# Shaping a minibinder against a BadM/Rrf2 family regulator

The target was a BadM/Rrf2 family transcriptional regulator from Actinomycetes.

Target sequence: MHITARTDYALRAVLALAAADPATVTASALAAGEGMPLSFLKTILGELRGADLIVTQRGPERGYRLTRPATDISVGEVIRTVDGSLTDIRGEPAANASYEGTATHLRQVWMAADTAVQNIVDQVTLADVVTGNLPPHVRDLTG

Starting binder: ELRALVMVKPDGSGEVAGLIDPDLDTDFPIPLTVDVDGNTATLTLNGRTAAVVDLSEIEPVGTFDDVDDEDDDTYTTYEITLTIQ

Structure prediction before any mutation:
Amino acid sequence: MHITARTDYALRAVLALAAADPATVTASALAAGEGMPLSFLKTILGELRGADLIVTQRGPERGYRLTRPATDISVGEVIRTVDGSLTDIRGEPAANASYEGTATHLRQVWMAADTAVQNIVDQVTLADVVTGNLPPHVRDLTG
Amino acid sequence: ELRALVMVKPDGSGEVAGLIDPDLDTDFPIPLTVDVDGNTATLTLNGRTAAVVDLSEIEPVGTFDDVDDEDDDTYTTYEITLTIQ
Repeated sequence: MHITARTDYALRAVLALAAADPATVTASALAAGEGMPLSFLKTILGELRGADLIVTQRGPERGYRLTRPATDISVGEVIRTVDGSLTDIRGEPAANASYEGTATHLRQVWMAADTAVQNIVDQVTLADVVTGNLPPHVRDLTG
Repeated sequence: ELRALVMVKPDGSGEVAGLIDPDLDTDFPIPLTVDVDGNTATLTLNGRTAAVVDLSEIEPVGTFDDVDDEDDDTYTTYEITLTIQ
């Protein structure tokens, strides 16, 4: 499992928007607050806008905000928007891995791991992260 | 395969926004620059030409509405494959 810098910054950006909601946040403020390169952040915001996860606000209240309440957007949704896949085996999705001989059942092990990761990130909302009220399943795994 | 993200501003000038490398996870600036003259984008890495493309012949990958100031500019984003020598 690998979270790219782009996905990490996208998550940080939407969490900052969730925390500020209903107020908007400008791209410059997001970049400064999270210590991320502004030009790189702009490409991320464009992608999030294209996926309808954020909206632009023009005029005196200019900036960006979430399209839906933070309680309705999962961590998994943001990851899929930016990166698509969490688990790759030598550049391929786990479901496409091919093994023979004594290794023939490794594909199923990787697919199960991928499913477990997806079940975690799809059950955690942006609001859960901002408030720290993580689901009991998540807390039990770390506790 | 290394690809550059290039934003073209409304005034026709270009800016390198970053790199996409499926094998590397970096957000730090690389010494990559872009010069846009009309529809021709020339990318230079470490003083060497890394790509020359005709922007009218490629599909943009998106746009970005920059609302940080009163001008509300819209930038067009392209992915450009670099030719590493």

Every structure and binding outcome here was predicted by computer, and none was measured in the laboratory.

## The strands facing the target helix from S39 to R49

The first step was K9→Y/V61→W/F64→N. Predicted affinity increased, and this became the baseline. The starting binder had no reliable placement on the target, but now, on its sixth strand, W61 lay against target E47 and N64 hydrogen-bonded to target R49, a bond that a phenylalanine side chain cannot make. Binder Y9 found no steady partner. None of the three substitutions could claim the gain alone.

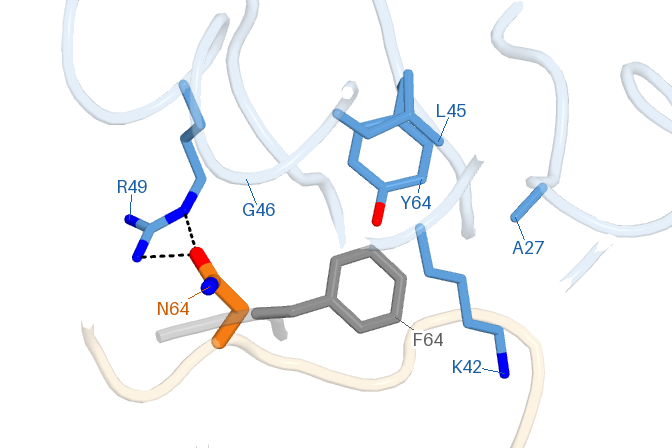
F64→N near target G46, R49 and Y64, with the old side chain in gray, the new one in orange and target residues in blue. These views use one predicted model apiece and draw its polar contacts as dashes; only those that persist from model to model count as bonds in the text.

Next came E15→Y/I58→T, and predicted binding was weaker. Binder E15 had hydrogen-bonded to target S39, while I58 had no lasting contact. The variant's placement became uncertain, perhaps because a bulky ring could not stand in for the carboxylate.

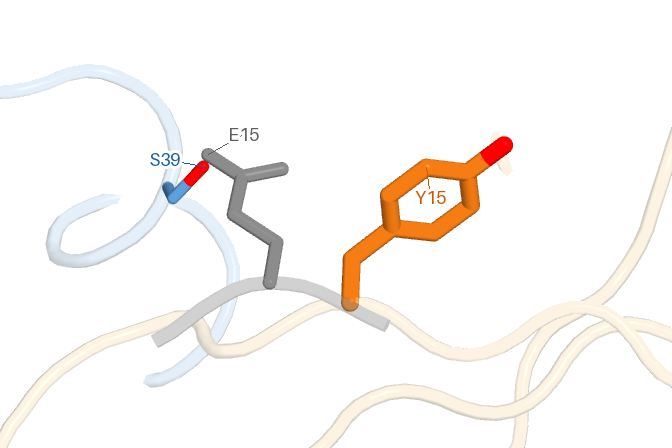
E15→Y beside target S39.

A17→I/T63→G underperformed by a wide margin in silico. Binder A17 had rested against target S39, and T63 had grazed target R49. No dependable complex emerged; isoleucine may have crowded the helix, or glycine may have loosened its strand.

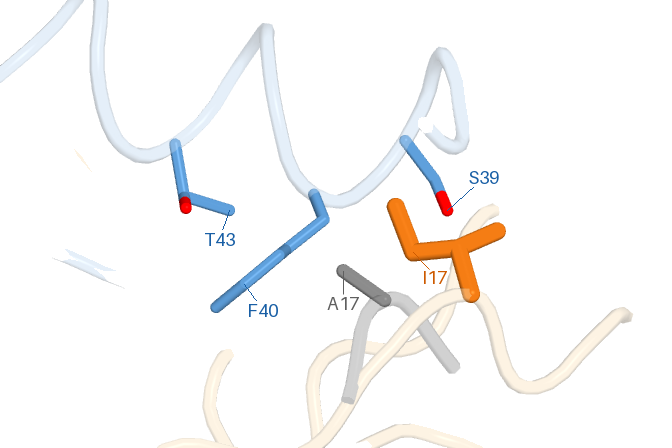
A17→I with target S39, F40 and T43.

M7→L/W61→T/T74→E was expected to reduce affinity. Binder M7 had leaned on target S39 and T43, and W61 on target E47, while T74 had no steady partner. The model could not settle the variant's position, so the contacts did not identify a cause.

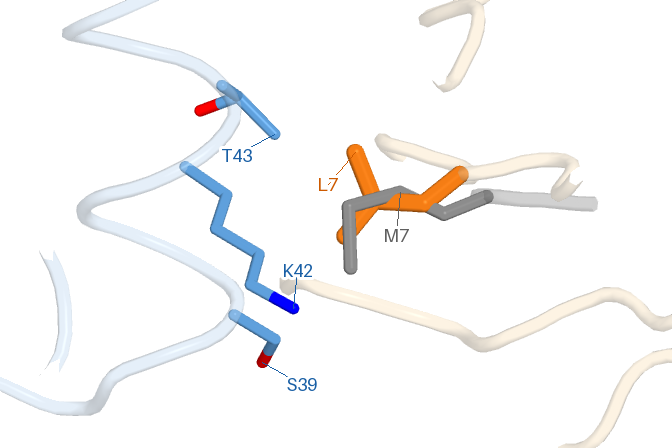
M7→L with target S39, K42 and T43.

With M7→D/V52→T/W61→V, predicted affinity decreased sharply. The same helix-facing residues were replaced, along with binder V52, which had no regular contact, and the placement was again unreliable. Putting a charge where methionine had covered the helix was plausibly costly.

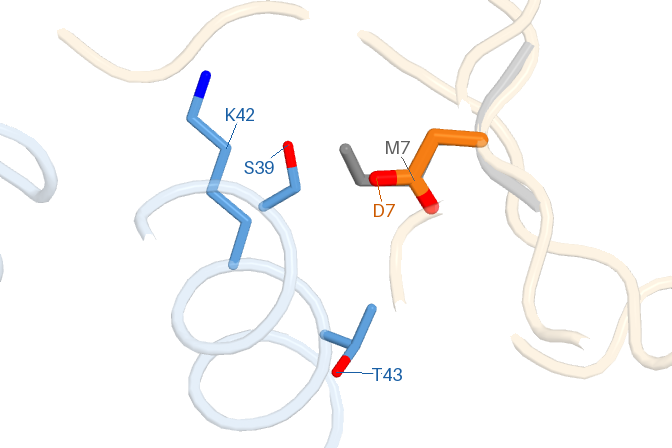
M7→D, laid onto the earlier design's pose, near target S39, K42 and T43.

M7→L/T77→V outperformed the baseline in silico and replaced it. Binder L7 sat against target S39 and K42, and V77 pressed on target T43, which threonine had only brushed. Elsewhere, binder D65 gained a salt bridge to target R49. The nonpolar side chains seemed to share the helix surface well. In hindsight, leucine alone probably did not explain the result for M7→L/W61→T/T74→E.

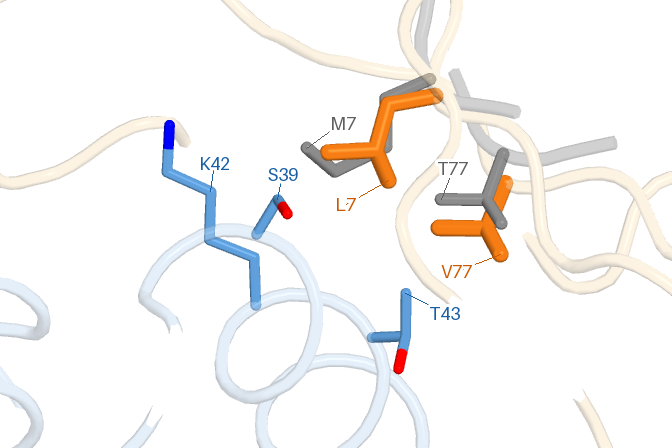
M7→L/T77→V alongside target S39, K42 and T43.

L7→Y/D65→G made the design far less likely to bind, by the model. It put a large ring where leucine had met target S39 and K42. It also removed the binder carboxylate that paired with target R49 and R58 and hydrogen-bonded to target T56. Either could explain why no convincing complex remained.

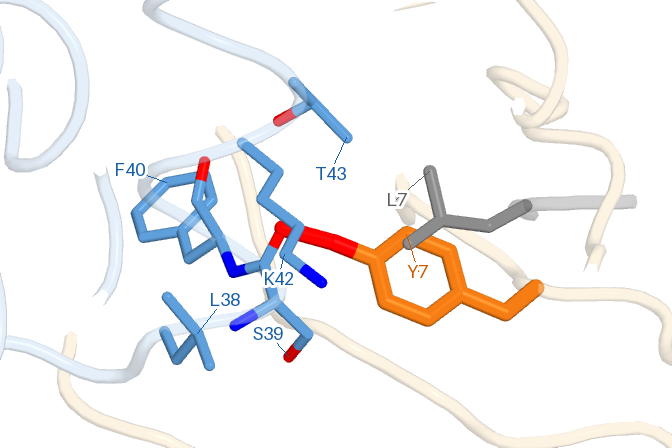
L7→Y among target S39, F40, K42 and T43.

## The binder's loops and second strand

For D66→P/V67→Y, predicted binding was much weaker. In the binder's acidic loop, D66 had formed a salt bridge with target K42, and V67 had nestled against target T56, G63 and Y64. The variant could not be placed with confidence. Proline removed the charge and restricted the backbone, while tyrosine may have outgrown valine's space.

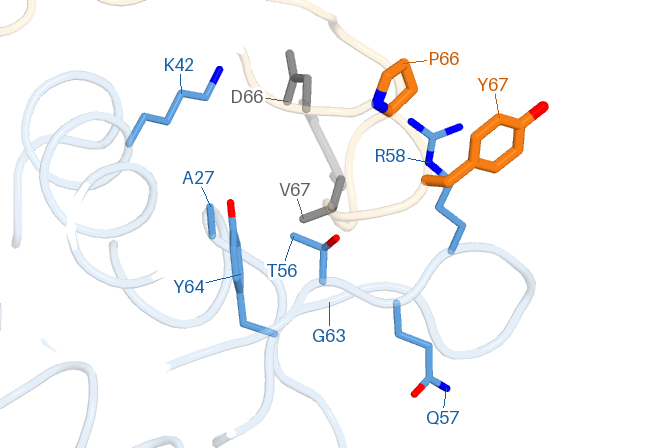
D66→P/V67→Y, laid onto the earlier design's pose, with target K42, T56, G63 and Y64.

D27→E/D72→N was expected to enhance affinity, and both substitutions were kept. Binder E27 preserved aspartate's hydrogen bond and packing with target Y9 and also reached target A5, presumably through its extra methylene. Binder N72 gave up only a faint contact with target R58.

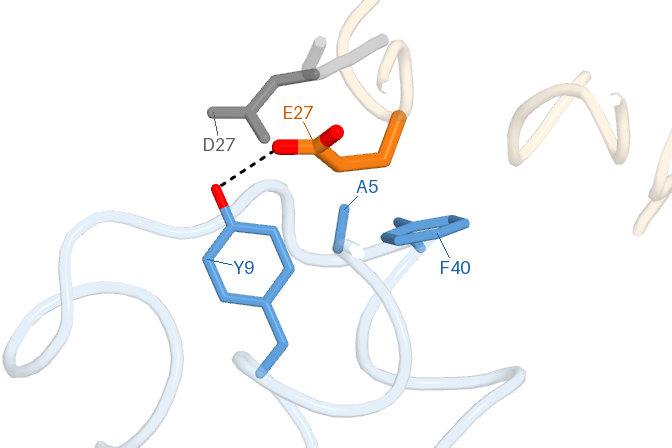
D27→E near target A5, Y9 and F40.

After V16→H/P22→S, predicted affinity decreased. Binder H16 made a backbone hydrogen bond to target S39, which valine had merely skimmed, and S22 lost proline's light touch on target H2. The binder also shifted, separating its D65 from target T56 and its W61 from target R6. The new bond apparently did not repay those losses.

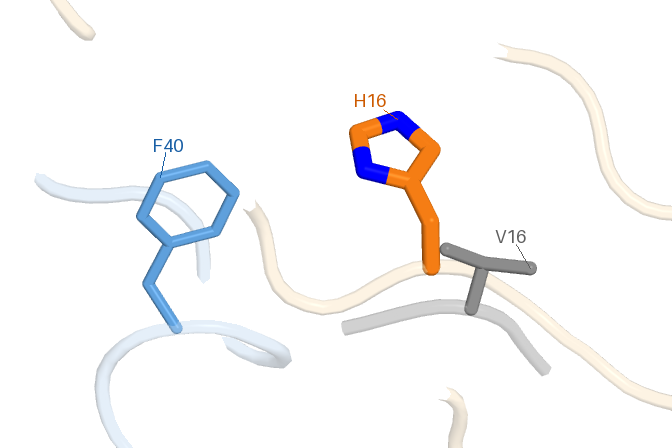
V16→H with target F40.

V67→D/D68→N greatly underperformed in silico. Binder D67 lost valine's seat on target T56, G63 and Y64. Binder D68 had hydrogen-bonded to target T26 and S28 and to the backbone of A27 and S28, whereas N68 only brushed target R58 and R62. A carboxylate suits the exposed backbone NH groups at the start of a helix, so this step may have removed charge where it helped and added it where it hurt.

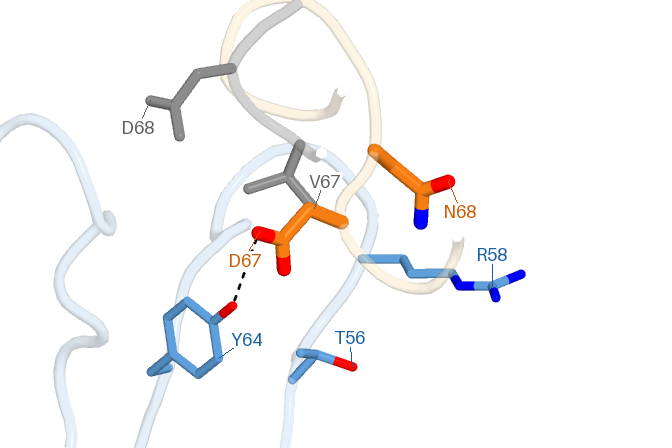
V67→D/D68→N, with the old binder laid onto the new pose, near target T56, R58 and Y64.

With G18→A/T26→V, predicted binding was much stronger, giving a new baseline. Binder G18 had scarcely reached target F40, and binder T26 had lacked a steady contact; now A18 and V26 both lay against F40, joined by binder F28. Hydrogen bonds also appeared from the binder's V16 backbone to target S39 and from its N64 to target R49. Together, the substitutions probably built a better hydrophobic rim around the phenyl ring.

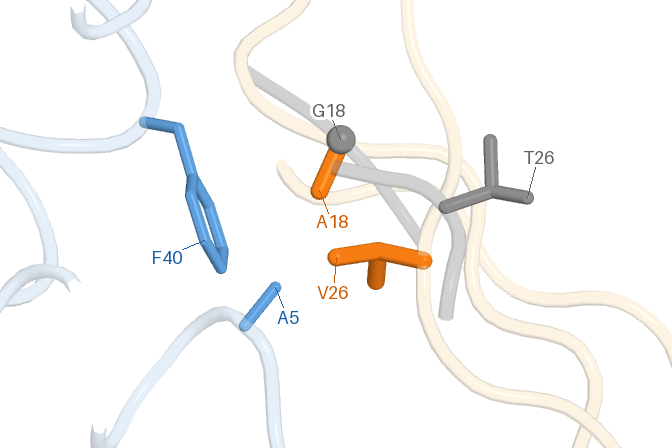
G18→A/T26→V with target A5 and F40.

D25→E/D68→E left the design less likely to bind, by the model. Binder E25 kept the hydrogen bond to the backbone of target A5 but no longer packed against that residue. Binder E68 retained aspartate's contacts, although nearby D66 lost its backbone bond to target R62. The longer side chains may have fitted these helix ends less snugly.

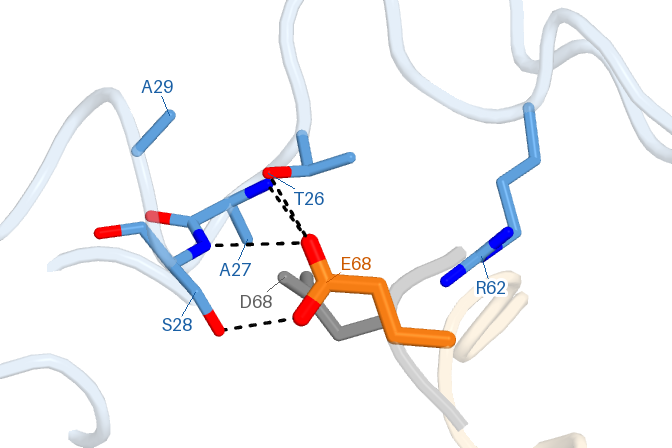
D68→E beside target T26, A27, S28 and R62.

## Around target R49, T56 and R58

Predicted affinity fell steeply with G62→A/D66→E. Binder A62 gained a contact with target G46, and E66 engaged target R49 and T56 in place of aspartate's partners, K42 and R62. Meanwhile, binder N64 lost target G46, and binder D65 lost its hydrogen bond to target T56. The new contacts seemed to come at their neighbors' expense.

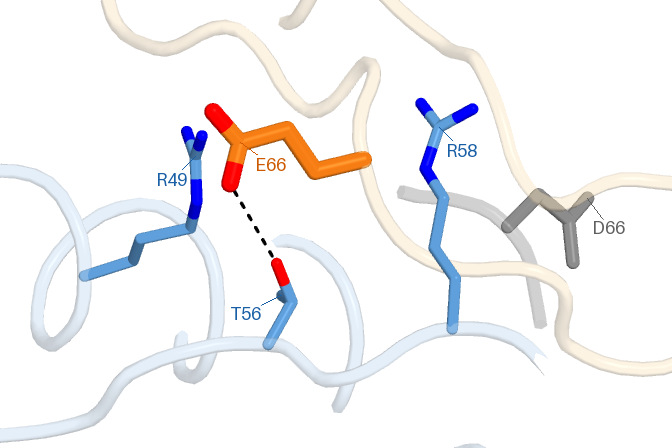
D66→E, with the old binder laid onto the new pose, near target R49, T56 and R58.

N72→D/T74→P was expected to reduce affinity greatly. Binder position 72 had no steady contact either way, and T74 had only grazed target R58. Yet the binder moved, and its N64 and D65 came away from target G46 and T56, respectively. Since earlier baselines had carried D72, proline distorting the seventh strand seemed the likelier cause.

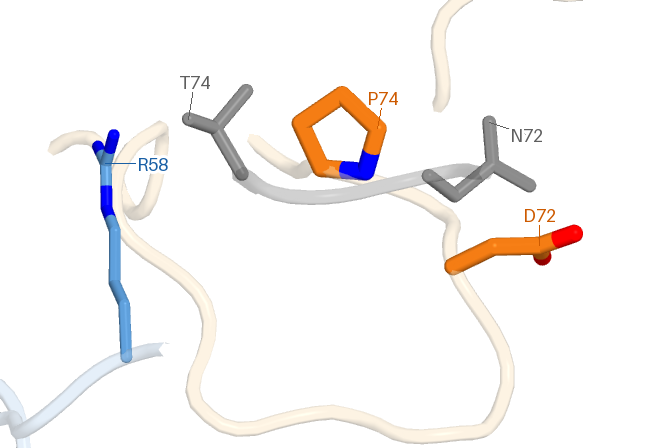
N72→D/T74→P beside target R58.

D65→Y/D66→W gave far weaker predicted binding. The binder's aspartates had made salt bridges with target R49, R58 and K42; the aromatic replacements made only glancing contact with target R49 and Y64. Added surface appeared to be a poor exchange for complementary charge.

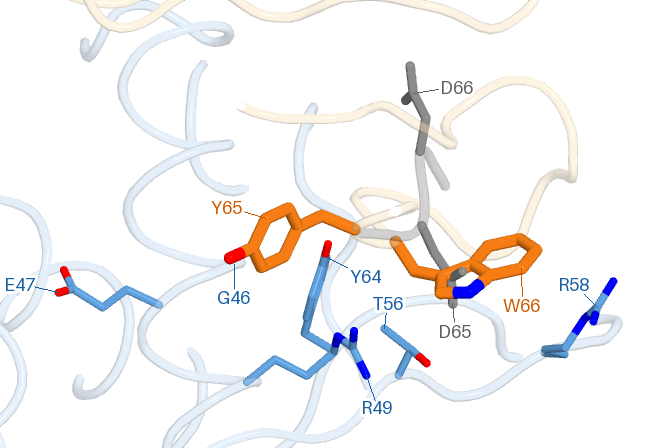
D65→Y/D66→W, with the old binder laid onto the new pose, near target R49, T56, R58 and Y64.

The D73→W/Y75→E variant was much less likely to bind, by the model. Binder W73 lost aspartate's salt bridge and backbone hydrogen bond to target R58. Binder Y75 had lain along target K42 and hydrogen-bonded to its backbone, but E75 hardly reached it. An opposite charge near the lysine apparently could not replace tyrosine's fit.

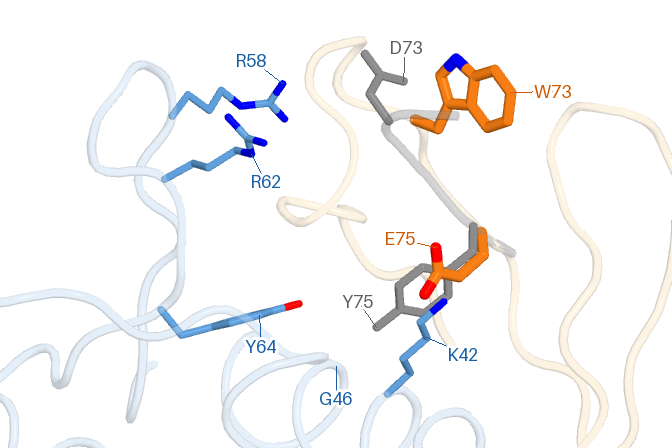
D73→W/Y75→E with target K42, R58 and R62.

W61→T/D73→Q underperformed heavily in silico. By then binder W61 only brushed target R6, while D73 held target R58, and neither replacement kept a steady contact. Binder D66 turned toward target R49 and T56, as binder N64 and D65 lost hydrogen bonds there. Losing the R58 salt bridge was a plausible cause, though tryptophan may have mattered beyond its contacts.

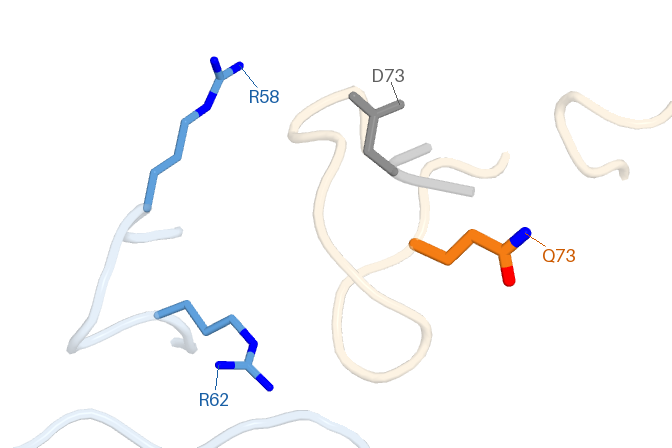
D73→Q near target R58 and R62.

With D69→P/E70→R, predicted affinity dropped markedly. Binder D69 had lightly touched target R62, and E70 had rested against it. The variant had no trustworthy placement, perhaps because proline bent the loop or arginine repelled this basic surface.

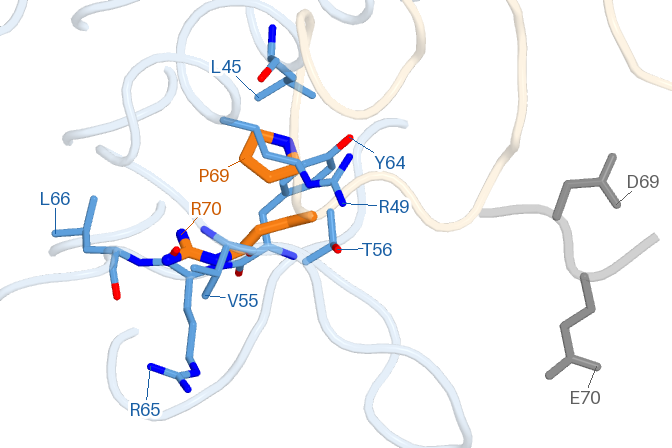
D69→P/E70→R, laid onto the earlier design's pose, with target R49, T56 and Y64.

## The whole interface

The best design was the baseline established by G18→A/T26→V, which also carried K9→Y/V61→W/F64→N, M7→L/T77→V and D27→E/D72→N. Its predicted binding was far stronger than the starting binder's, and its interface was modelled with confidence.

Final binder: ELRALVLVYPDGSGEVAALIDPDLDVEFPIPLTVDVDGNTATLTLNGRTAAVVDLSEIEPWGTNDDVDDEDNDTYTVYEITLTIQ

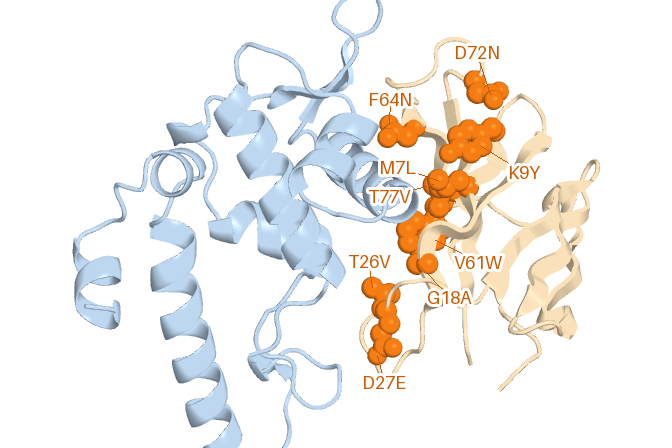
The final complex, with the target in pale blue, the binder in pale orange and side chains that differ from the start as orange spheres.

Because substitutions always came in groups, the preferences at single positions remained inferences. Along the target's helix, the predictions favored modest nonpolar side chains: binder L5, L7 and A17 against target S39, K42 and T43, and binder A18 and V26 joining the aromatic F28 around target F40. Binder Y9 and Y75 offered hydrogen bonds to target K42, and a small polar N64 bonded to target R49 and Y64.

For the target's basic patch, the predictions favored aspartates at binder positions 65, 66 and 73, facing target R49, R58 and K42, with a compact hydrophobic V67 among them and E70 beside target R62. Aspartates at binder positions 25 and 68 suited the helix starts at target A5 and A27.

The predictions went against variants that lengthened, neutralized or reversed these acids, put bulky side chains at binder positions 7, 17 or 67, or put a charge at 7, 67 or 75. They also disfavored variants that replaced binder W61 or brought proline into or beside the acidic loop. What they favored was a close nonpolar fit around target F40, together with short, well-placed acids facing the target's positive charges and helix ends.